# Varying a nanobody against ribosomal RNA small subunit methyltransferase G

## The starting design

The starting design is a 123-residue nanobody modelled against ribosomal RNA small subunit methyltransferase G from Synechococcus sp. All structures and binding changes here are computed predictions, not experimental observations.

Target sequence: MKKADPPASEPPELEALWSSWLVDLGWQPSEPQQQQLQQLYSLVMAGNRTQNLTRITDPIDFWEKHLWDSLRGLRLLGSWDEIQAQPWRGIDIGTGAGFPGIPAQIALPQAHFTLLDSSQRKIAFVQEVLQQLSLAQARAVAQRAEIWGQDPQERGSYDLALARAVAAAEICAEYCLPLLKVGGRAILYRGHWTEAEAQTLKRALSLLGGKLIHVEAFTTPHSHGMRHCLLLEKVAPTPACYPRPPGIPKRQPLGQDKRR

Starting nanobody: ELQLVESGGGLVQAGGSLTVSCAASGFPLSRIISGWSRQAPGKERELVAMISSAGAIAYADTVEGRFTISRDNAKNTLYLQMNSLKPEDTAMYYCVAYKRITIGRIILLKEYWGQGTQVTVSG

Backbone model:
Amino acid sequence: MKKADPPASEPPELEALWSSWLVDLGWQPSEPQQQQLQQLYSLVMAGNRTQNLTRITDPIDFWEKHLWDSLRGLRLLGSWDEIQAQPWRGIDIGTGAGFPGIPAQIALPQAHFTLLDSSQRKIAFVQEVLQQLSLAQARAVAQRAEIWGQDPQERGSYDLALARAVAAAEICAEYCLPLLKVGGRAILYRGHWTEAEAQTLKRALSLLGGKLIHVEAFTTPHSHGMRHCLLLEKVAPTPACYPRPPGIPKRQPLGQDKRR
Amino acid sequence: ELQLVESGGGLVQAGGSLTVSCAASGFPLSRIISGWSRQAPGKERELVAMISSAGAIAYADTVEGRFTISRDNAKNTLYLQMNSLKPEDTAMYYCVAYKRITIGRIILLKEYWGQGTQVTVSG
Repeated sequence: MKKADPPASEPPELEALWSSWLVDLGWQPSEPQQQQLQQLYSLVMAGNRTQNLTRITDPIDFWEKHLWDSLRGLRLLGSWDEIQAQPWRGIDIGTGAGFPGIPAQIALPQAHFTLLDSSQRKIAFVQEVLQQLSLAQARAVAQRAEIWGQDPQERGSYDLALARAVAAAEICAEYCLPLLKVGGRAILYRGHWTEAEAQTLKRALSLLGGKLIHVEAFTTPHSHGMRHCLLLEKVAPTPACYPRPPGIPKRQPLGQDKRR
Repeated sequence: ELQLVESGGGLVQAGGSLTVSCAASGFPLSRIISGWSRQAPGKERELVAMISSAGAIAYADTVEGRFTISRDNAKNTLYLQMNSLKPEDTAMYYCVAYKRITIGRIILLKEYWGQGTQVTVSG
């Protein structure tokens, strides 16, 4: 017997989309995780009516550009079995509407993500999403990364940092590295990536106690857009003067070539 | 409630030195991040120096090497020693502190500001 009333929150195409993640990511979400990801889409669309959270409203574009993209970066940490075995203490710097941090927390239920953004309005939305999705192990924080990275309770305490659509890579490195433990890792989400940008980042990392471990290029599975993810590792303590006060990292980025 | 009161501003010649201070009451500065922000006429506020509860110090590039932040925990007082002053350092100088609070389930570092003390560098 055909159902007359399909579920309001899940269009029929999503089941096909989840199964394709086995090929594209090497993993697919469990049924409860699929429900959380579907509800995340619905909550962002509802919040978008009163805030400009995202320009991406089509379900398939959202699936690719916010959900798949967020999780693809985690592959740089290892196989899914290895990634899910660790109780990551993670931070999403400049989380915005909760990306990549909320998809990461859904995929890694034993992780403890801090979702950081300077916008109190966006963090209020993020906290509502955390409550609606029952993600009690995550927390929302309204603060500048430059201030958070000088808080002794937070500095040097994270296993993992994520940054997407925040700033140039060397600026993101100054935000991330002070927060990481030695041996901790950061994933920077990029569209294009060039050798000139890599050299700037490497110079900045040498000042911050970090190294660029890996650059992974790939294409998105639906729109076939070029993407890059960068894997950074903290190999030595970050000097106490970093991060510099708010605004300075953007105005005077580290790693610049001072040649004429 | 944490209250911050600045003092020590004034008129100084270019190349000179001046120390401003910030007396805090209601909460120990030794347990929070504090610092000095300045605002020149027609400009946005700029945090130029900060010190963590553990004593870690960071400066803006424009003042590094010339300004020294320090904290006296016994007096609950924050200092900014400004040397080699330039006309560009003319501004209202504010003491600022960041205290962790929770509103509902949201964590934030609430900003506390003093009233400011004017520093004017002539010449």

Numbering runs sequentially along each chain and follows no antibody scheme.

The nanobody's CDR3 lies along a target strand. Its I107 forms backbone hydrogen bonds with target A140 and A142, its L109 makes another with Q143, and its I106 rests on the neighboring helix. Binder R100 forms salt bridges with target D151 and E154. CDR1 and CDR2 cover the target's Q150 to P152 stretch. The framework contributes too, with E46 and D61 pairing with target R251 and R244, respectively.

Each design is built on and compared with the incumbent, the best design so far.

## Design 1: S53K

S53K, in CDR2, is predicted to bind worse than the start. The serine only grazes target P152. A long, charged lysine may fit poorly there, but the variant cannot be placed reliably, so the cause is uncertain.

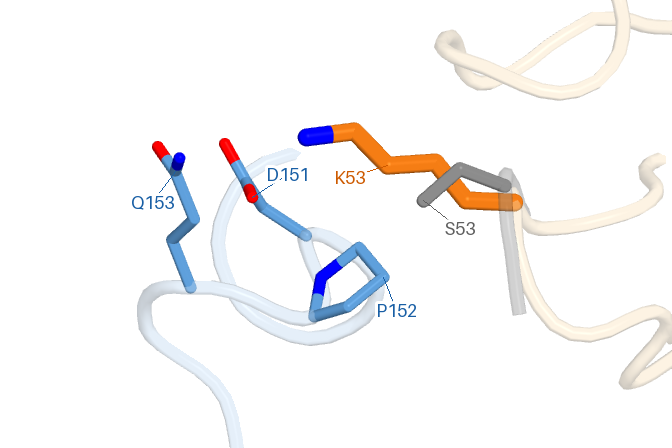
S53K beside target D151, P152 and Q153, with the old side chain gray, the new one orange and target residues blue. Only one of the repeated predictions is pictured each time, with dashes for its possible hydrogen bonds; the discussion ignores those that don't recur across predictions.

## Design 2: I33Y and L109M

Together, I33Y and L109M underperform in silico. In the incumbent, I33 of CDR1 lies against target Q150 and D151, while L109 of CDR3 covers target Q143 and W148. A bulky ring and a flexible thioether could each disturb that fit, but the new pose is uncertain and neither mutation can be singled out.

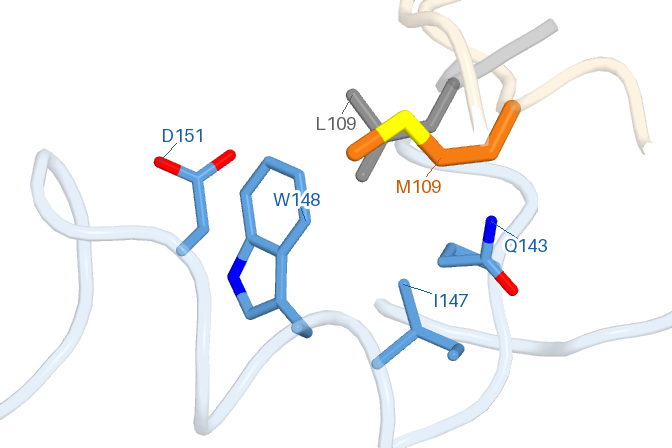
L109M with target Q143, I147, W148 and D151.

## Design 3: R105G

The calculation favors R105G, in CDR3. The arginine leans on target Q127, whereas glycine only skims Q127 and A140, so added contact does not explain the gain. Glycine's backbone freedom may help the loop turn toward the target strand. This design becomes the incumbent.

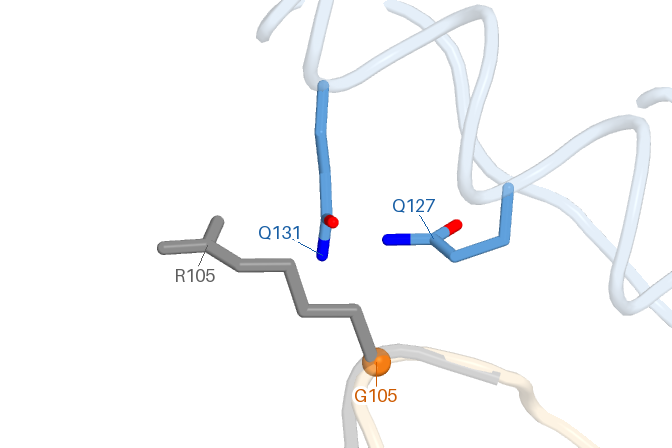
R105G with target Q127 and Q131.

## Design 4: S52Q and S53I

With S52Q and S53I, predicted binding is far worse. Both CDR2 serines sit lightly against target P152, and S52 also brushes Q150. Enlarging both may crowd this patch, although no dependable pose shows it.

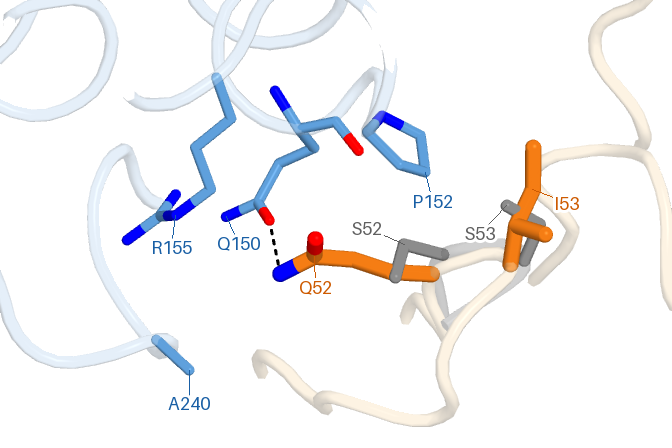
S52Q and S53I with target Q150, P152, R155 and A240.

## Design 5: S53G

S53G is disfavored by the calculation. Glycine keeps serine's faint contact with target P152, so the contacts offer no explanation. Since lysine also loses here, a small polar side chain may suit the shape of CDR2.

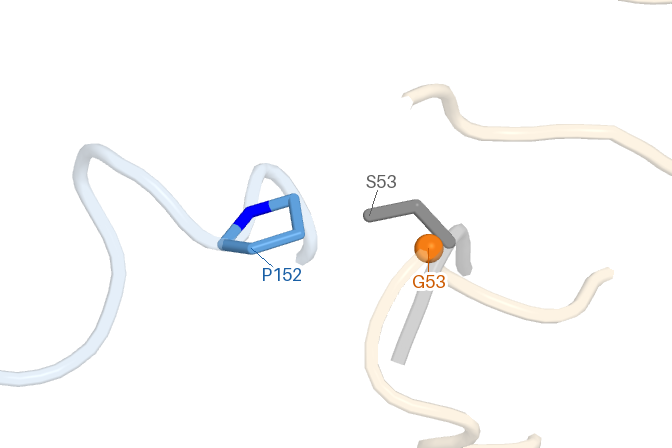
S53G beside target P152.

## Design 6: G104T

The CDR3 mutation G104T underperforms in silico. Glycine grazes target Q127 and Q131, and threonine only Q127. Elsewhere, binder A58 gains contact with target P245, while binder E46 loses its salt bridge to R251. A branched residue may restrict the loop and shift how the nanobody sits.

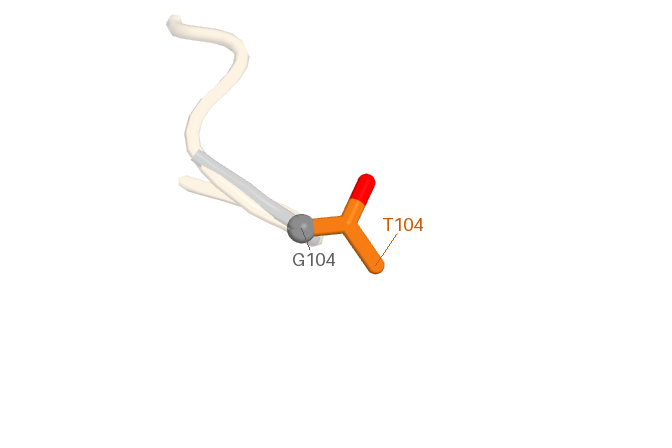
G104T, with no target residue near enough to draw.

## Design 7: Y98W and G104A

Combining Y98W and G104A is strongly disfavored by the calculation. In the incumbent, Y98 of CDR3 rests on target I147, but the variant has no trustworthy placement. The larger ring, the loss of glycine's flexibility, or both could be responsible.

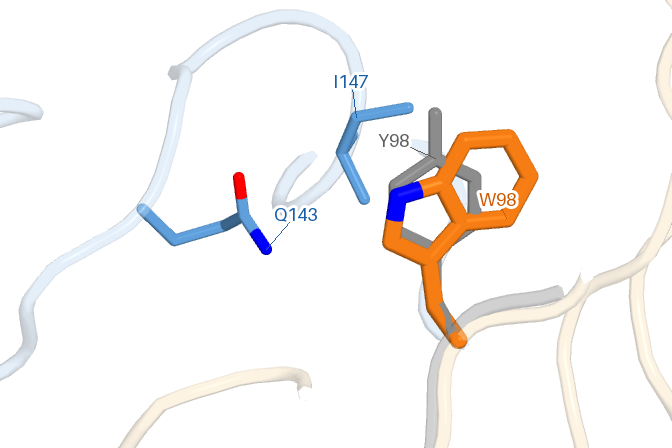
Y98W with target Q143 and I147.

## Design 8: M50K and R100N

The design carrying M50K and R100N is predicted to bind far worse, and its pose is unresolved. M50 of CDR2 fits against target Q150 and P245, where lysine would put a charge into a packed site. Asparagine at binder position 100 lacks the charge that pairs with target D151 and E154. Either mutation could be costly.

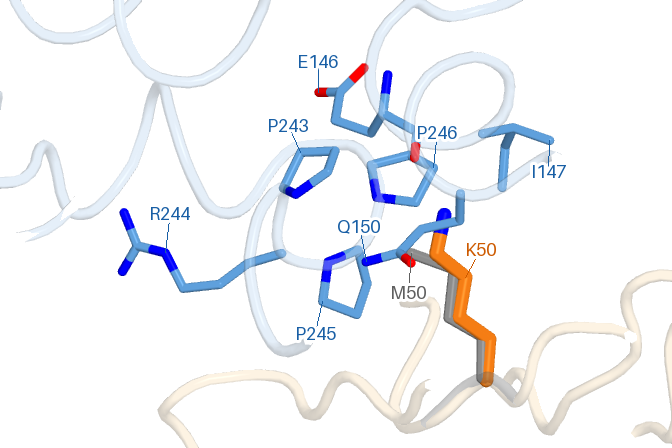
M50K laid onto the earlier design's pose, among target residues including I147, Q150 and P245.

## Design 9: S53D and R100N

S53D with R100N underperforms by a wide margin in silico, leaving no reliable pose. The pair removes a positive charge from beside the target's acidic D151 and E154 and adds a negative one near P152. Electrostatic mismatch is plausible, though the two effects are not separated.

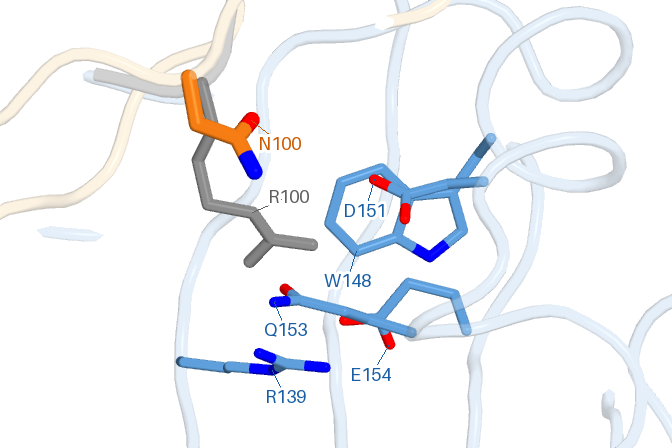
R100N laid onto the earlier design's pose, with target R139, W148, D151, Q153 and E154.

## Design 10: I57L

Predicted binding worsens with I57L, in CDR2. Both isomers make only glancing contact with target A240 and C241, so the contacts leave this loss unexplained.

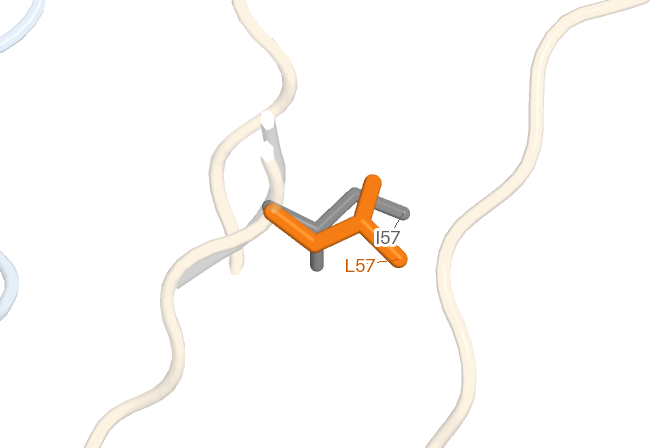
I57L, with no target residue within drawing range.

## Design 11: R100Q

The calculation strongly disfavors R100Q. Besides its salt bridges to target D151 and E154, the arginine lies against W148 and hydrogen bonds to Q153. Glutamine is shorter and neutral, and the variant cannot be positioned with confidence. This single mutation isolates R100 and suggests that its interactions outweigh any repulsion from nearby target R139.

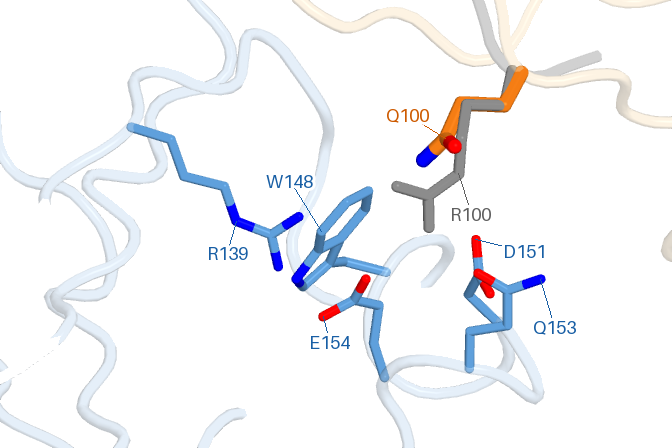
R100Q with target R139, W148, D151, Q153 and E154.

## Design 12: A58S and K99R

A58S and K99R leave predicted binding about the same. Serine preserves alanine's contact between CDR2 and target C241, and neither lysine nor arginine at CDR3 position 99 steadily engages the target. Binder M50 adds contact with target I147, without evident benefit. The incumbent still carries R105G alone.

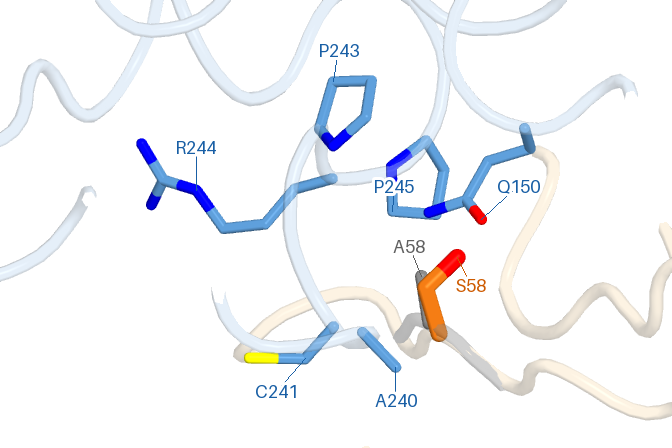
A58S among target residues including Q150, C241 and P245.

## Design 13: I57L and K110P

I57L with K110P roughly ties the incumbent in silico. Binder position 57 still skims target A240 and C241, and CDR3 position 110 has no lasting contact before or after. Binder L108 gains contact with target Q120, while E46 loses its salt bridge to target R251 and R100 its hydrogen bond to target Q153. Because I57L alone loses, proline may compensate, but neither mutation is kept.

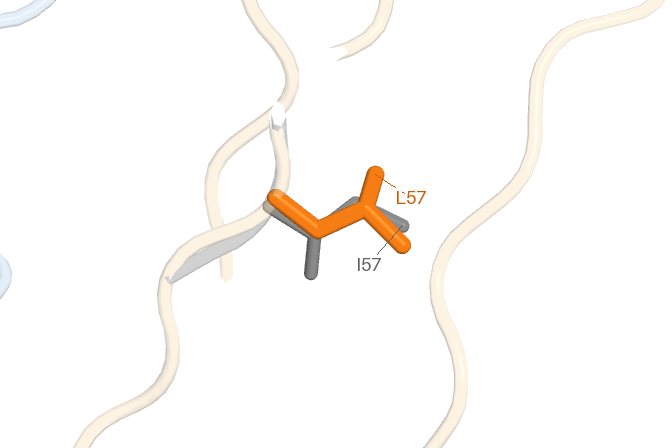
I57L, with no target residue close enough to appear.

## Design 14: S52N

S52N is predicted to bind far better. Where serine only brushes target Q150 and P152, asparagine hydrogen bonds to the Q150 backbone and settles against P152. Its amide appears to have the reach that serine lacks. The longer glutamine may overshoot, but it appears only alongside S53I, so that remains a guess. S52N joins R105G in the incumbent.

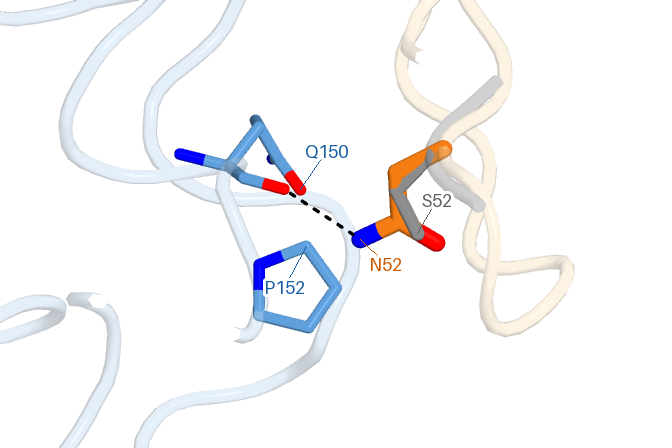
S52N with target Q150 and P152.

## Design 15: A56G and L108M

The design with A56G and L108M outperforms the incumbent in silico. In CDR2, glycine keeps alanine's light contact with target A240 and drops the one with Q150. In CDR3, methionine rests on target A142 as leucine does. Binder A54 regains the contact with target P152 seen at the start, perhaps because CDR2 relaxes. Neither mutation can take sole credit, and both are kept.

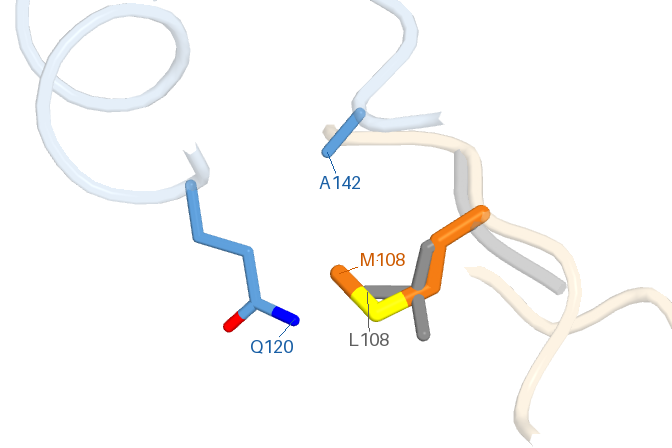
L108M with target Q120 and A142.

## The final design: S52N, A56G, R105G and L108M

The best design overall carries S52N, A56G, R105G and L108M. It is predicted to bind far better than the start, and its interface is modelled with confidence.

Final sequence: ELQLVESGGGLVQAGGSLTVSCAASGFPLSRIISGWSRQAPGKERELVAMINSAGGIAYADTVEGRFTISRDNAKNTLYLQMNSLKPEDTAMYYCVAYKRITIGGIIMLKEYWGQGTQVTVSG

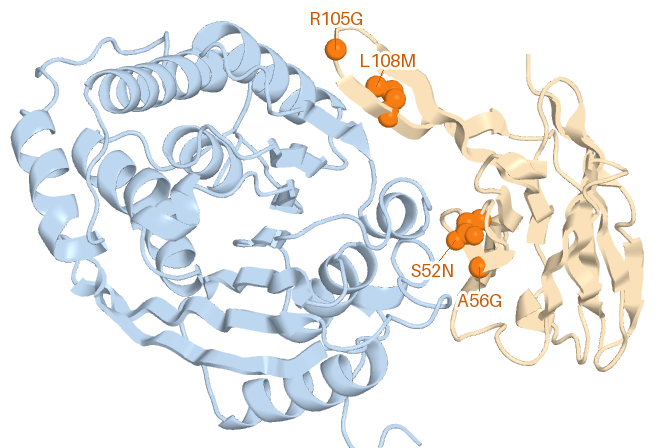
The final complex, with the target pale blue, the binder pale orange and side chains that differ from the start as orange spheres.

## What this target wants from a binder

The clearest predicted preferences are arginine at binder position 100, facing the target's acidic D151 and E154, and asparagine at 52, reaching the backbone of target Q150. The favored design also pairs its CDR3 backbone with the target strand, with hydrophobic side chains at binder positions 106 to 109. It retains I33, M50 and Y98 for packing, and E46 and D61 opposite target arginines, although none of these five is varied alone.

Where contact is light, the predictions favor serine at binder position 53 and glycine at 104 and 105, while G56 and M108 are supported only as a pair. They argue against neutralizing R100, enlarging position 53 or reducing it to glycine, and adding a branched side chain at 104.